A histidine on one of the target's helices sat in the middle of the site, where two loops of the binder met around it. Its ring could offer both a flat face for packing and a polar edge for hydrogen bonding. The target was a bacterial zinc ribbon domain-containing protein, or possibly one domain of it, and the binder was a nanobody of 123 residues. Every structure and every gain or loss of binding described here was computed, and none was checked by experiment.

Target sequence: MGMSYEAICNDCGAKFTANEGGGFVFHLLHCDRCGAERAISFKEIGEPHLRYIKGLGVPYSGMTAEHDRHIQETYPGDPMDRDEYEAAVEQLCGQCECGGAYRFNAPPRCPECRSANLRKDPAARRICYD

Starting nanobody: QVQLVESGGGLAQAGGSLRLSCAASGRTDDTNLMAWFRQPPGKEREFVAAGLTWFDVTYYADSVKGRFTISRDNAKNTVYLQMNSLKPEDTAVYYCAATLSLRWRAPEAYDYWGQGTQVTVSS

Folding the sequences together gives this model.
Amino acid sequence: MGMSYEAICNDCGAKFTANEGGGFVFHLLHCDRCGAERAISFKEIGEPHLRYIKGLGVPYSGMTAEHDRHIQETYPGDPMDRDEYEAAVEQLCGQCECGGAYRFNAPPRCPECRSANLRKDPAARRICYD
Amino acid sequence: QVQLVESGGGLAQAGGSLRLSCAASGRTDDTNLMAWFRQPPGKEREFVAAGLTWFDVTYYADSVKGRFTISRDNAKNTVYLQMNSLKPEDTAVYYCAATLSLRWRAPEAYDYWGQGTQVTVSS
């Protein structure tokens, strides 16, 4: 599941909304340089996503479990492991306008100073998204 | 934003065949699944068949496996249900549906519905 929260930059004090984690039909990646967000749908990824689901051996999520089991039982193509899959998705996302690359493991960054040194605002609500 | 129009319903004899069509228009790129549901007389709407809109993966209710085939014509944005070996129990209003979700079996997961087409299978 994904989460949206209010972040405070420890380096410059800027406040902004940060998002982490994908939903039931998409992944969310961040640029490793500027922190820009890139949502990529499973439809946009295509067959590599089916290959990844086949290789998992467990559901991707509770809300997709019936679909995931069907893929695992019936899809005839070869499975793809997580490292192969993530590399393929990162390549599909392309290059960020700032020249950085979108990565699954890149953190959100401050839009003002690009610092990844962030804290969650304890006074603000967090929102889960799907 | 997606409009669905079914056609091809009608009267058939037991053992016969019918082909239903569902023409999709509007923002058809906003879907992951297109499906057929049916509502028999006096019963609740039930799942029949579904397909991914972006790859050749299909799903069928046990009661229709081997008899019904779902297919797509991407150029026409049209989904078909070929119904063979029809039985009186197949009598129902058949609905086309579409969703962005991957929950293929659950009617409540579908965002867009057609108006339905009647299929009647006699004796």

Residues are numbered sequentially along each chain, without an antibody numbering scheme. The histidine was target H67. It formed a hydrogen bond with binder Y59 and lay against binder L52 from CDR2 and L102 and W104 from CDR3. Nearby, binder W54 rested on target F42, K43, G46 and L50, and binder R105 made a salt bridge with target E66. CDR1 held target K43 through backbone hydrogen bonds. Each variant was compared with the reference, meaning the best design up to that point.

The first variant carried F55Q in CDR2, and predicted affinity rose. The phenylalanine had lain against target E47, L50 and Y75. Glutamine kept E47 and L50 but gave up Y75, while binder V57 now reached that tyrosine and binder L52 gained contact with target L50. A flexible, polar amide may have suited the neighborhood of a glutamate better than a phenyl ring did, and may have let the adjacent aliphatic residues settle closer. This variant became the reference.

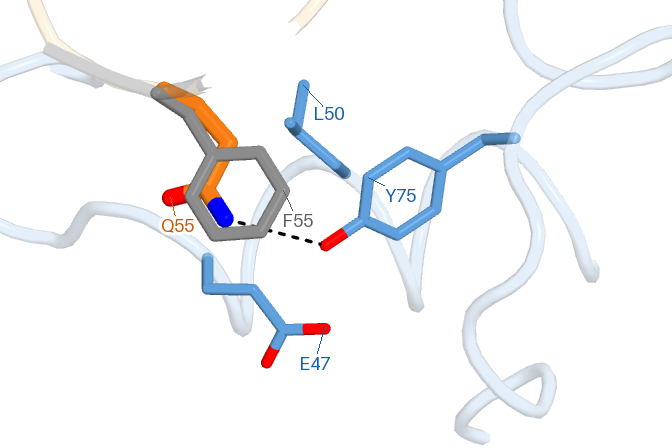
F55Q beside target E47, L50 and Y75, with the old side chain in gray, the new one in orange and the target's residues in blue. Throughout, dashed lines are the polar contacts of just the one model drawn; only those that persist from model to model count as bonds in the text.

Y59H in CDR2, combined with L102V in CDR3, scored far below the reference. Binder Y59 had hydrogen-bonded to target H67 and leaned on H70, while binder L102 had spanned target V25 and H67. The variant could not be placed reliably on the target. Both new side chains were shorter and may have fallen short of H67, but their effects could not be separated.

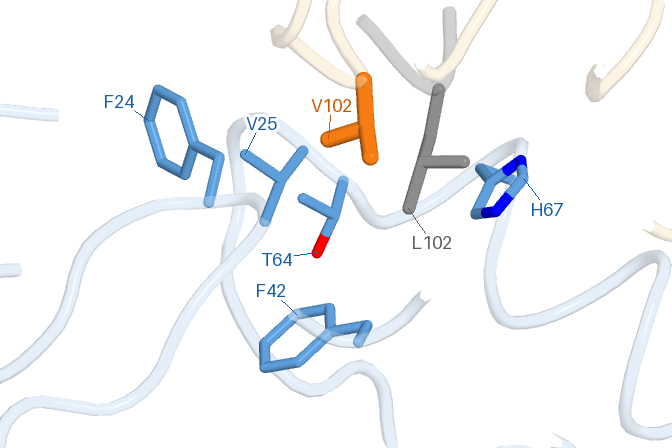
L102V with target F24, V25, F42, T64 and H67.

With Q55Y and V57L together in CDR2, predicted binding was much weaker. In the reference, the glutamine met target E47 and L50, and the valine met target I71 and Y75. No dependable model of the new complex emerged. Enlarging two neighboring side chains may have crowded this patch, although either replacement could have been responsible alone.

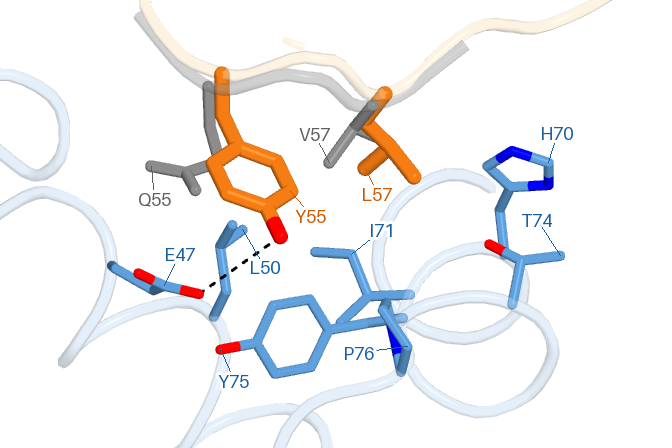
Q55Y and V57L among target E47, L50, H70, I71, T74, Y75 and P76.

Q55R in CDR2 was next paired with W104N in CDR3, and predicted affinity fell sharply. Binder W104 had laid its broad indole against target E66 and H67, a surface that asparagine could hardly cover. An arginine at binder position 55 might in principle have paired with target E47, but the binding geometry was too uncertain to show this or to assign the loss.

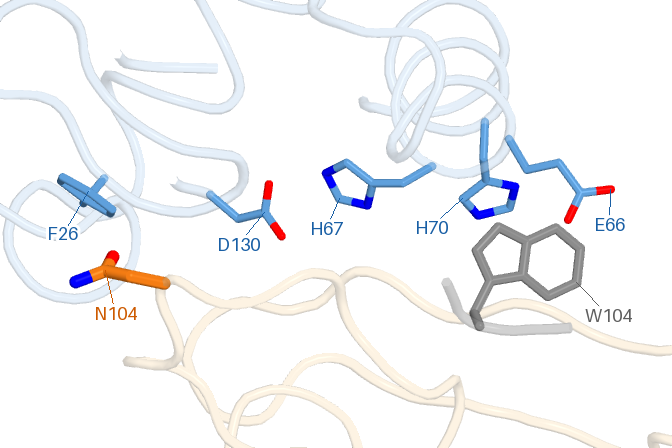
W104N, laid onto the earlier design's pose, with target F26, E66, H67, H70 and D130.

The single CDR3 replacement L102Y scored below the reference. Whereas leucine had sat between target V25 and H67, tyrosine appeared in a different binding arrangement, against target L50, H70, I71, T74 and Y75. There it made a hydrogen bond to H67 and a backbone hydrogen bond to T74. The larger ring probably did not fit the leucine's place, and a rich set of contacts for one residue did not amount to a better interface overall.

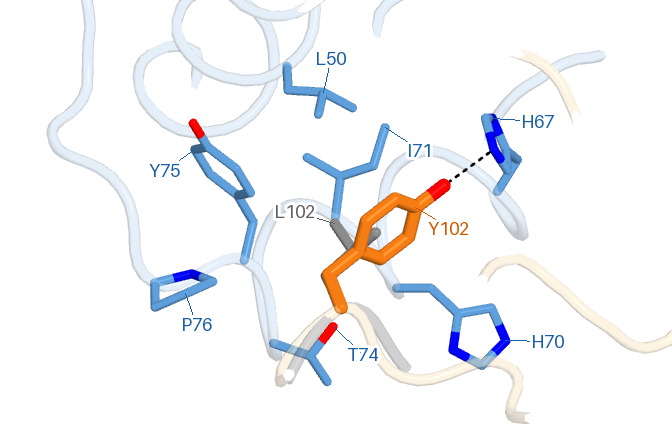
L102Y, with the old binder laid onto the new pose, near target L50, H67, H70, I71, T74 and Y75.

In CDR1, D29W made predicted binding far weaker. Binder D29 had formed a backbone hydrogen bond to target K43, and the variant had no trustworthy placement. Although a backbone bond can in principle survive a change of side chain, the bulky indole may have disturbed the loop that presented it. Removing a negative charge near the lysine may also have mattered.

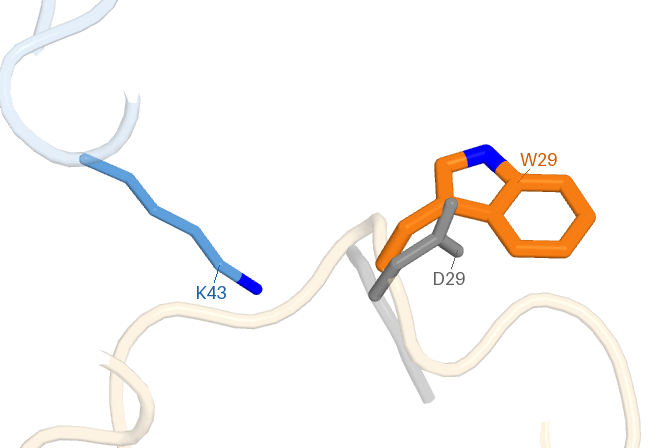
D29W beside target K43.

A variant joining D29Q in CDR1 to W104K in CDR3 also scored far below the reference. It changed the aspartate near target K43 and removed the ring that had covered target E66 and H67. Lysine offered a charge complementary to E66, but no reliable complex was obtained in which to look for a salt bridge. Neither replacement could be singled out as the cause.

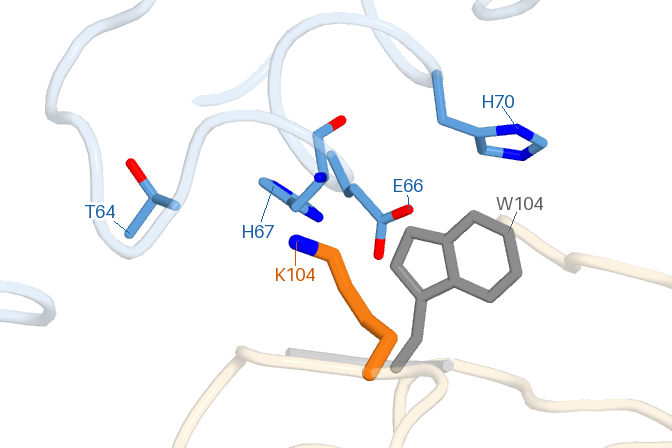
W104K, superimposed on the earlier design's pose, with target T64, E66, H67 and H70.

N32D, alone in CDR1, lowered predicted affinity steeply. The asparagine had only grazed target V25 and K43, and the variant's position on the target was unresolved. Such light contact did not explain the loss, particularly as a nearby lysine might have welcomed an acid. The amide may have supported the binder's own loops, or a charge may have been costly beside the valine.

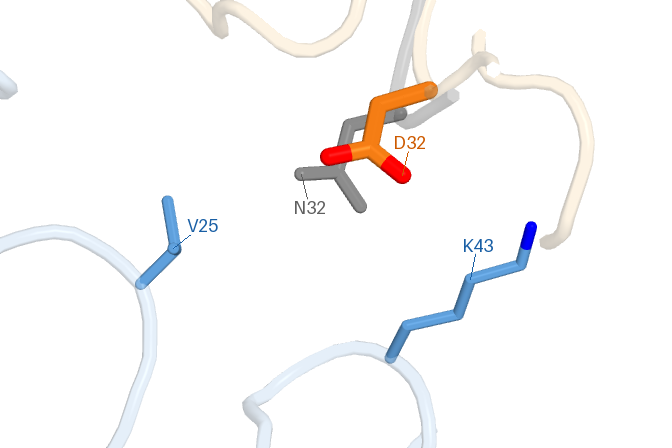
N32D with target V25 and K43.

After T53S in CDR2, predicted binding was much weaker. The threonine had made only marginal contact with target K43, and the serine variant yielded no convincing complex. Since just a methyl group was removed, the cause may have lain within the binder, where a branched side chain could have steadied the loop next to W54.

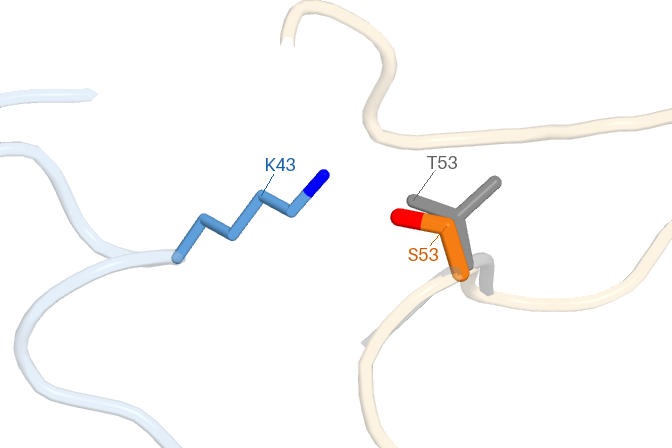
T53S near target K43.

L100V in CDR3 scored above the reference. Leucine had merely brushed target V25, and valine did the same, so the contacts did not account for the gain. A smaller residue branched close to the backbone may have favored a useful conformation of the loop. The replacement was carried forward with F55Q as the new reference.

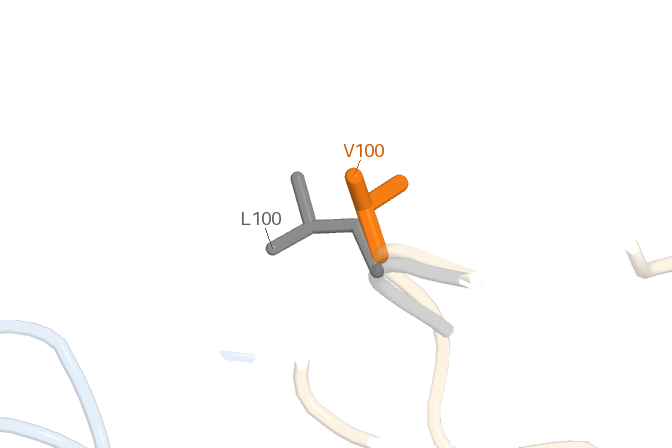
L100V, with no target residue close enough to be drawn.

L102Y was then tried in this new background, and predicted affinity fell a long way. The binder again adopted a different arrangement, with the tyrosine away from target V25 and against L50, H70, I71, T74 and Y75. Its hydrogen bonds to target H67 and T74 also recurred. The repetition strengthened the inference that the space between V25 and H67 suited leucine better than a large aromatic ring.

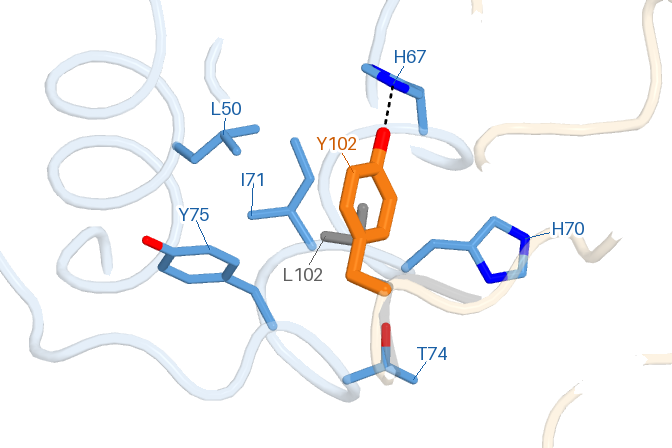
L102Y among target L50, H67, H70, I71, T74 and Y75, with the old binder laid onto the new pose.

Together, Q55G in CDR2 and W104Y in CDR3 gave far weaker predicted binding. Glycine lost the glutamine's contact with target E47 and scarcely reached L50. Tyrosine stayed against target E66 but, unlike tryptophan, did not extend to H67. The binder shifted, and its V57 parted from target Y75. Packing had thus thinned in both loops, and the share due to each replacement was unknown.

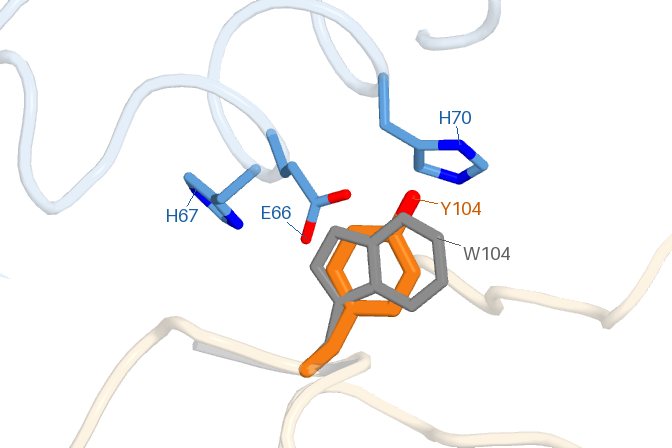
W104Y with target E66, H67 and H70.

The CDR3 variant S101A scored far below the reference. Serine and alanine alike only skimmed target V25, yet the contact between binder V57 and target Y75 disappeared. An effect in another loop suggested that the serine hydroxyl had helped to organize the binding surface, though the local contacts gave no direct explanation.

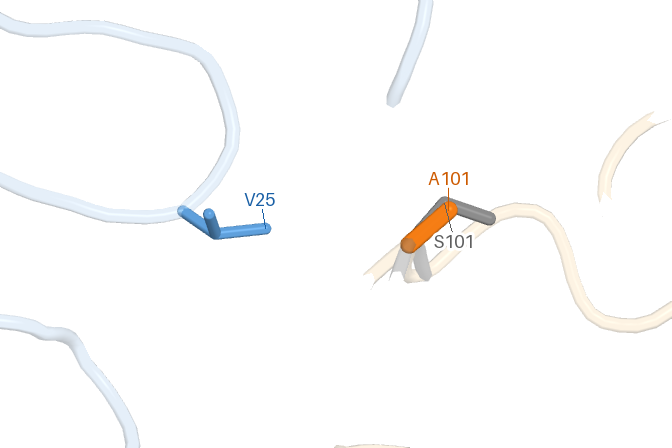
S101A beside target V25.

When T58P in CDR2 was combined with R103S in CDR3, predicted binding was stronger. Proline retained the backbone hydrogen bond that threonine had made to target H70, which was chemically possible because its carbonyl remained an acceptor. Arginine had rested against target M63, whereas serine hardly reached it. With no contact gained, one plausible reading was that proline stiffened CDR2 in a suitable shape, but this variant alone could not apportion the credit. Both replacements entered the reference.

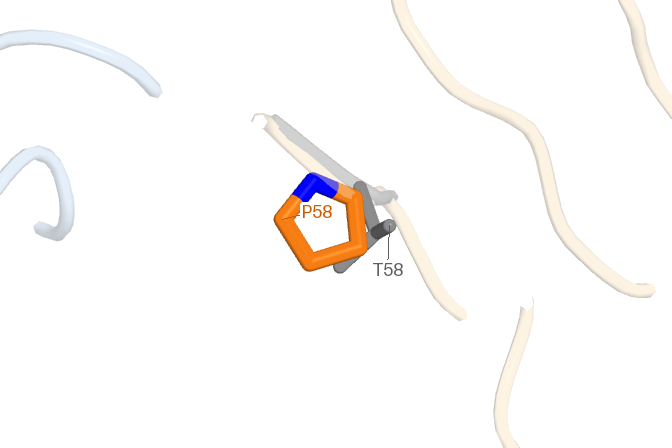
T58P, with no target residue near enough to be shown.

The reversal P58T, which left binder S103 in place, sent predicted affinity far down. Proline had supported the backbone hydrogen bond to target H70, and with threonine restored the binder could no longer be positioned with confidence. Proline therefore mattered greatly in the presence of S103, perhaps by restraining the backbone. Threonine had been workable alongside R103, so its cost seemed to depend on the rest of the binder.

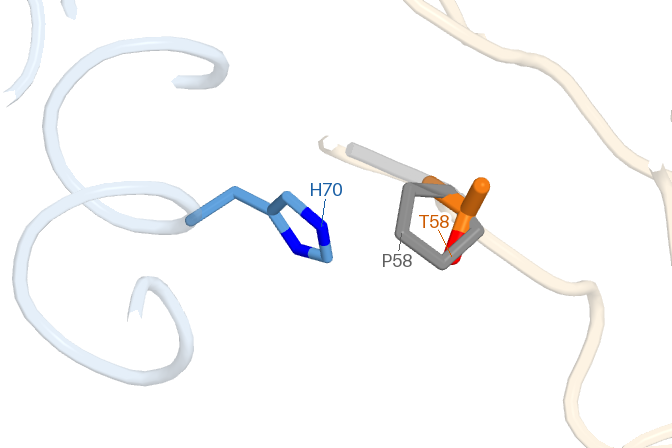
P58T, laid onto the earlier design's pose, beside target H70.

T53P and Y59W, both in CDR2, produced a variant that scored far below the reference. Binder T53 had lain at the fringe of target K43, while binder Y59 had bonded to target H67 and lain against H70. The new contacts could not be established. Tryptophan lacked the tyrosine's hydroxyl, and proline could have bent the loop beside binder W54, so either might have done the damage.

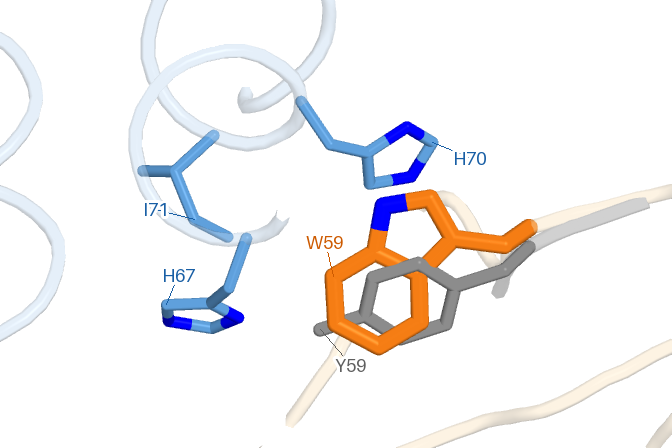
Y59W, overlaid on the earlier design's pose, with target H67, H70 and I71.

For T53V in CDR2 with R105N in CDR3, predicted binding was again much weaker. Binder R105 had both lain against target E66 and paired with its charge, a salt bridge that a short, neutral asparagine could not reproduce. Valine kept the shape of the threonine near target K43 but lacked its hydroxyl. The complex was too uncertain to interpret, and the salt bridge remained a plausible cause that was never isolated.

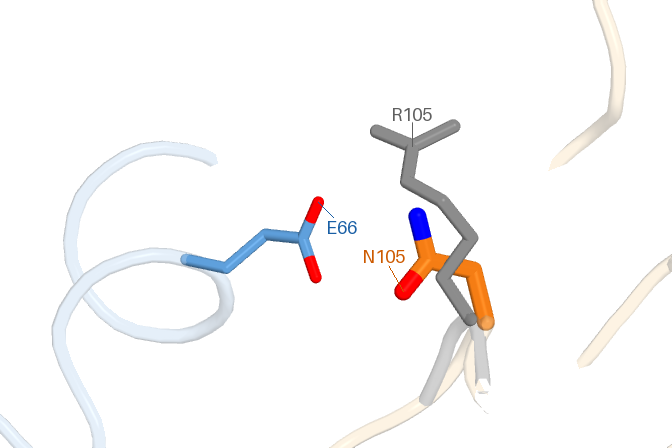
R105N, laid onto the earlier design's pose, beside target E66.

With S103Y in CDR3, predicted affinity dropped greatly. Serine had made little contact with target M63, while tyrosine lay against it and formed a hydrogen bond to its backbone. These added contacts did not explain the loss. Accommodating a rigid ring against this target loop may have carried a cost that neither small serine nor flexible arginine incurred.

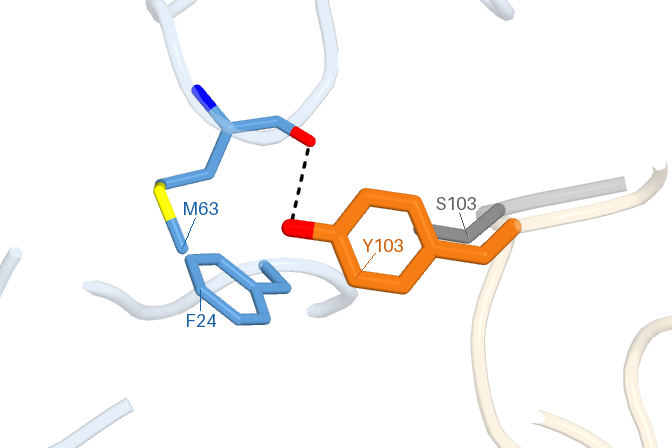
S103Y with target F24 and M63.

The best design overall carried F55Q, T58P, L100V and R103S, and it scored far above the starting nanobody. Its interface was modelled with confidence, and in that model binder Q55 also reached target Y75 and formed a hydrogen bond with it.

Final nanobody: QVQLVESGGGLAQAGGSLRLSCAASGRTDDTNLMAWFRQPPGKEREFVAAGLTWQDVPYYADSVKGRFTISRDNAKNTVYLQMNSLKPEDTAVYYCAATVSLSWRAPEAYDYWGQGTQVTVSS

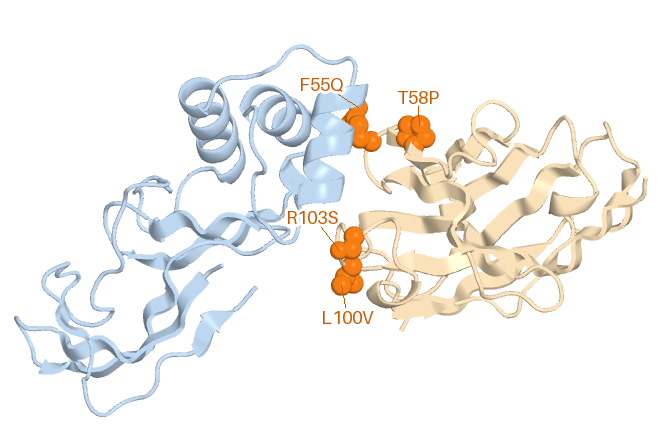
The whole final complex, with the target in pale blue, the binder in pale orange and the side chains that differ from the start as orange spheres.

The predictions favored a binder that surrounded target H67 with a hydrogen-bonding tyrosine at 59, leucines at 52 and 102, and a broad tryptophan at 104, with an arginine at 105 to pair with target E66. Across the adjoining helical surface, they favored a polar glutamine over phenylalanine at binder position 55, flanked by W54 against target F42 and L50 and a compact V57 against target I71 and Y75. Backbone hydrogen bonds tied binder D29 and T31 to target K43, and binder P58 to target H70. The evidence was most direct for binder positions 29, 55, 58 and 102. Positions 57, 59, 104 and 105 were changed only in pairs, and 31, 52 and 54 were never varied.

At the binder's margins, the predictions preferred valine at 100 and the retention of N32, T53 and S101, where even conservative replacements were costly despite slight contact with the target. They argued against large aromatic rings at binder positions 29, 102 and 103, even where these made new contacts, and against serine at 103 without proline at 58.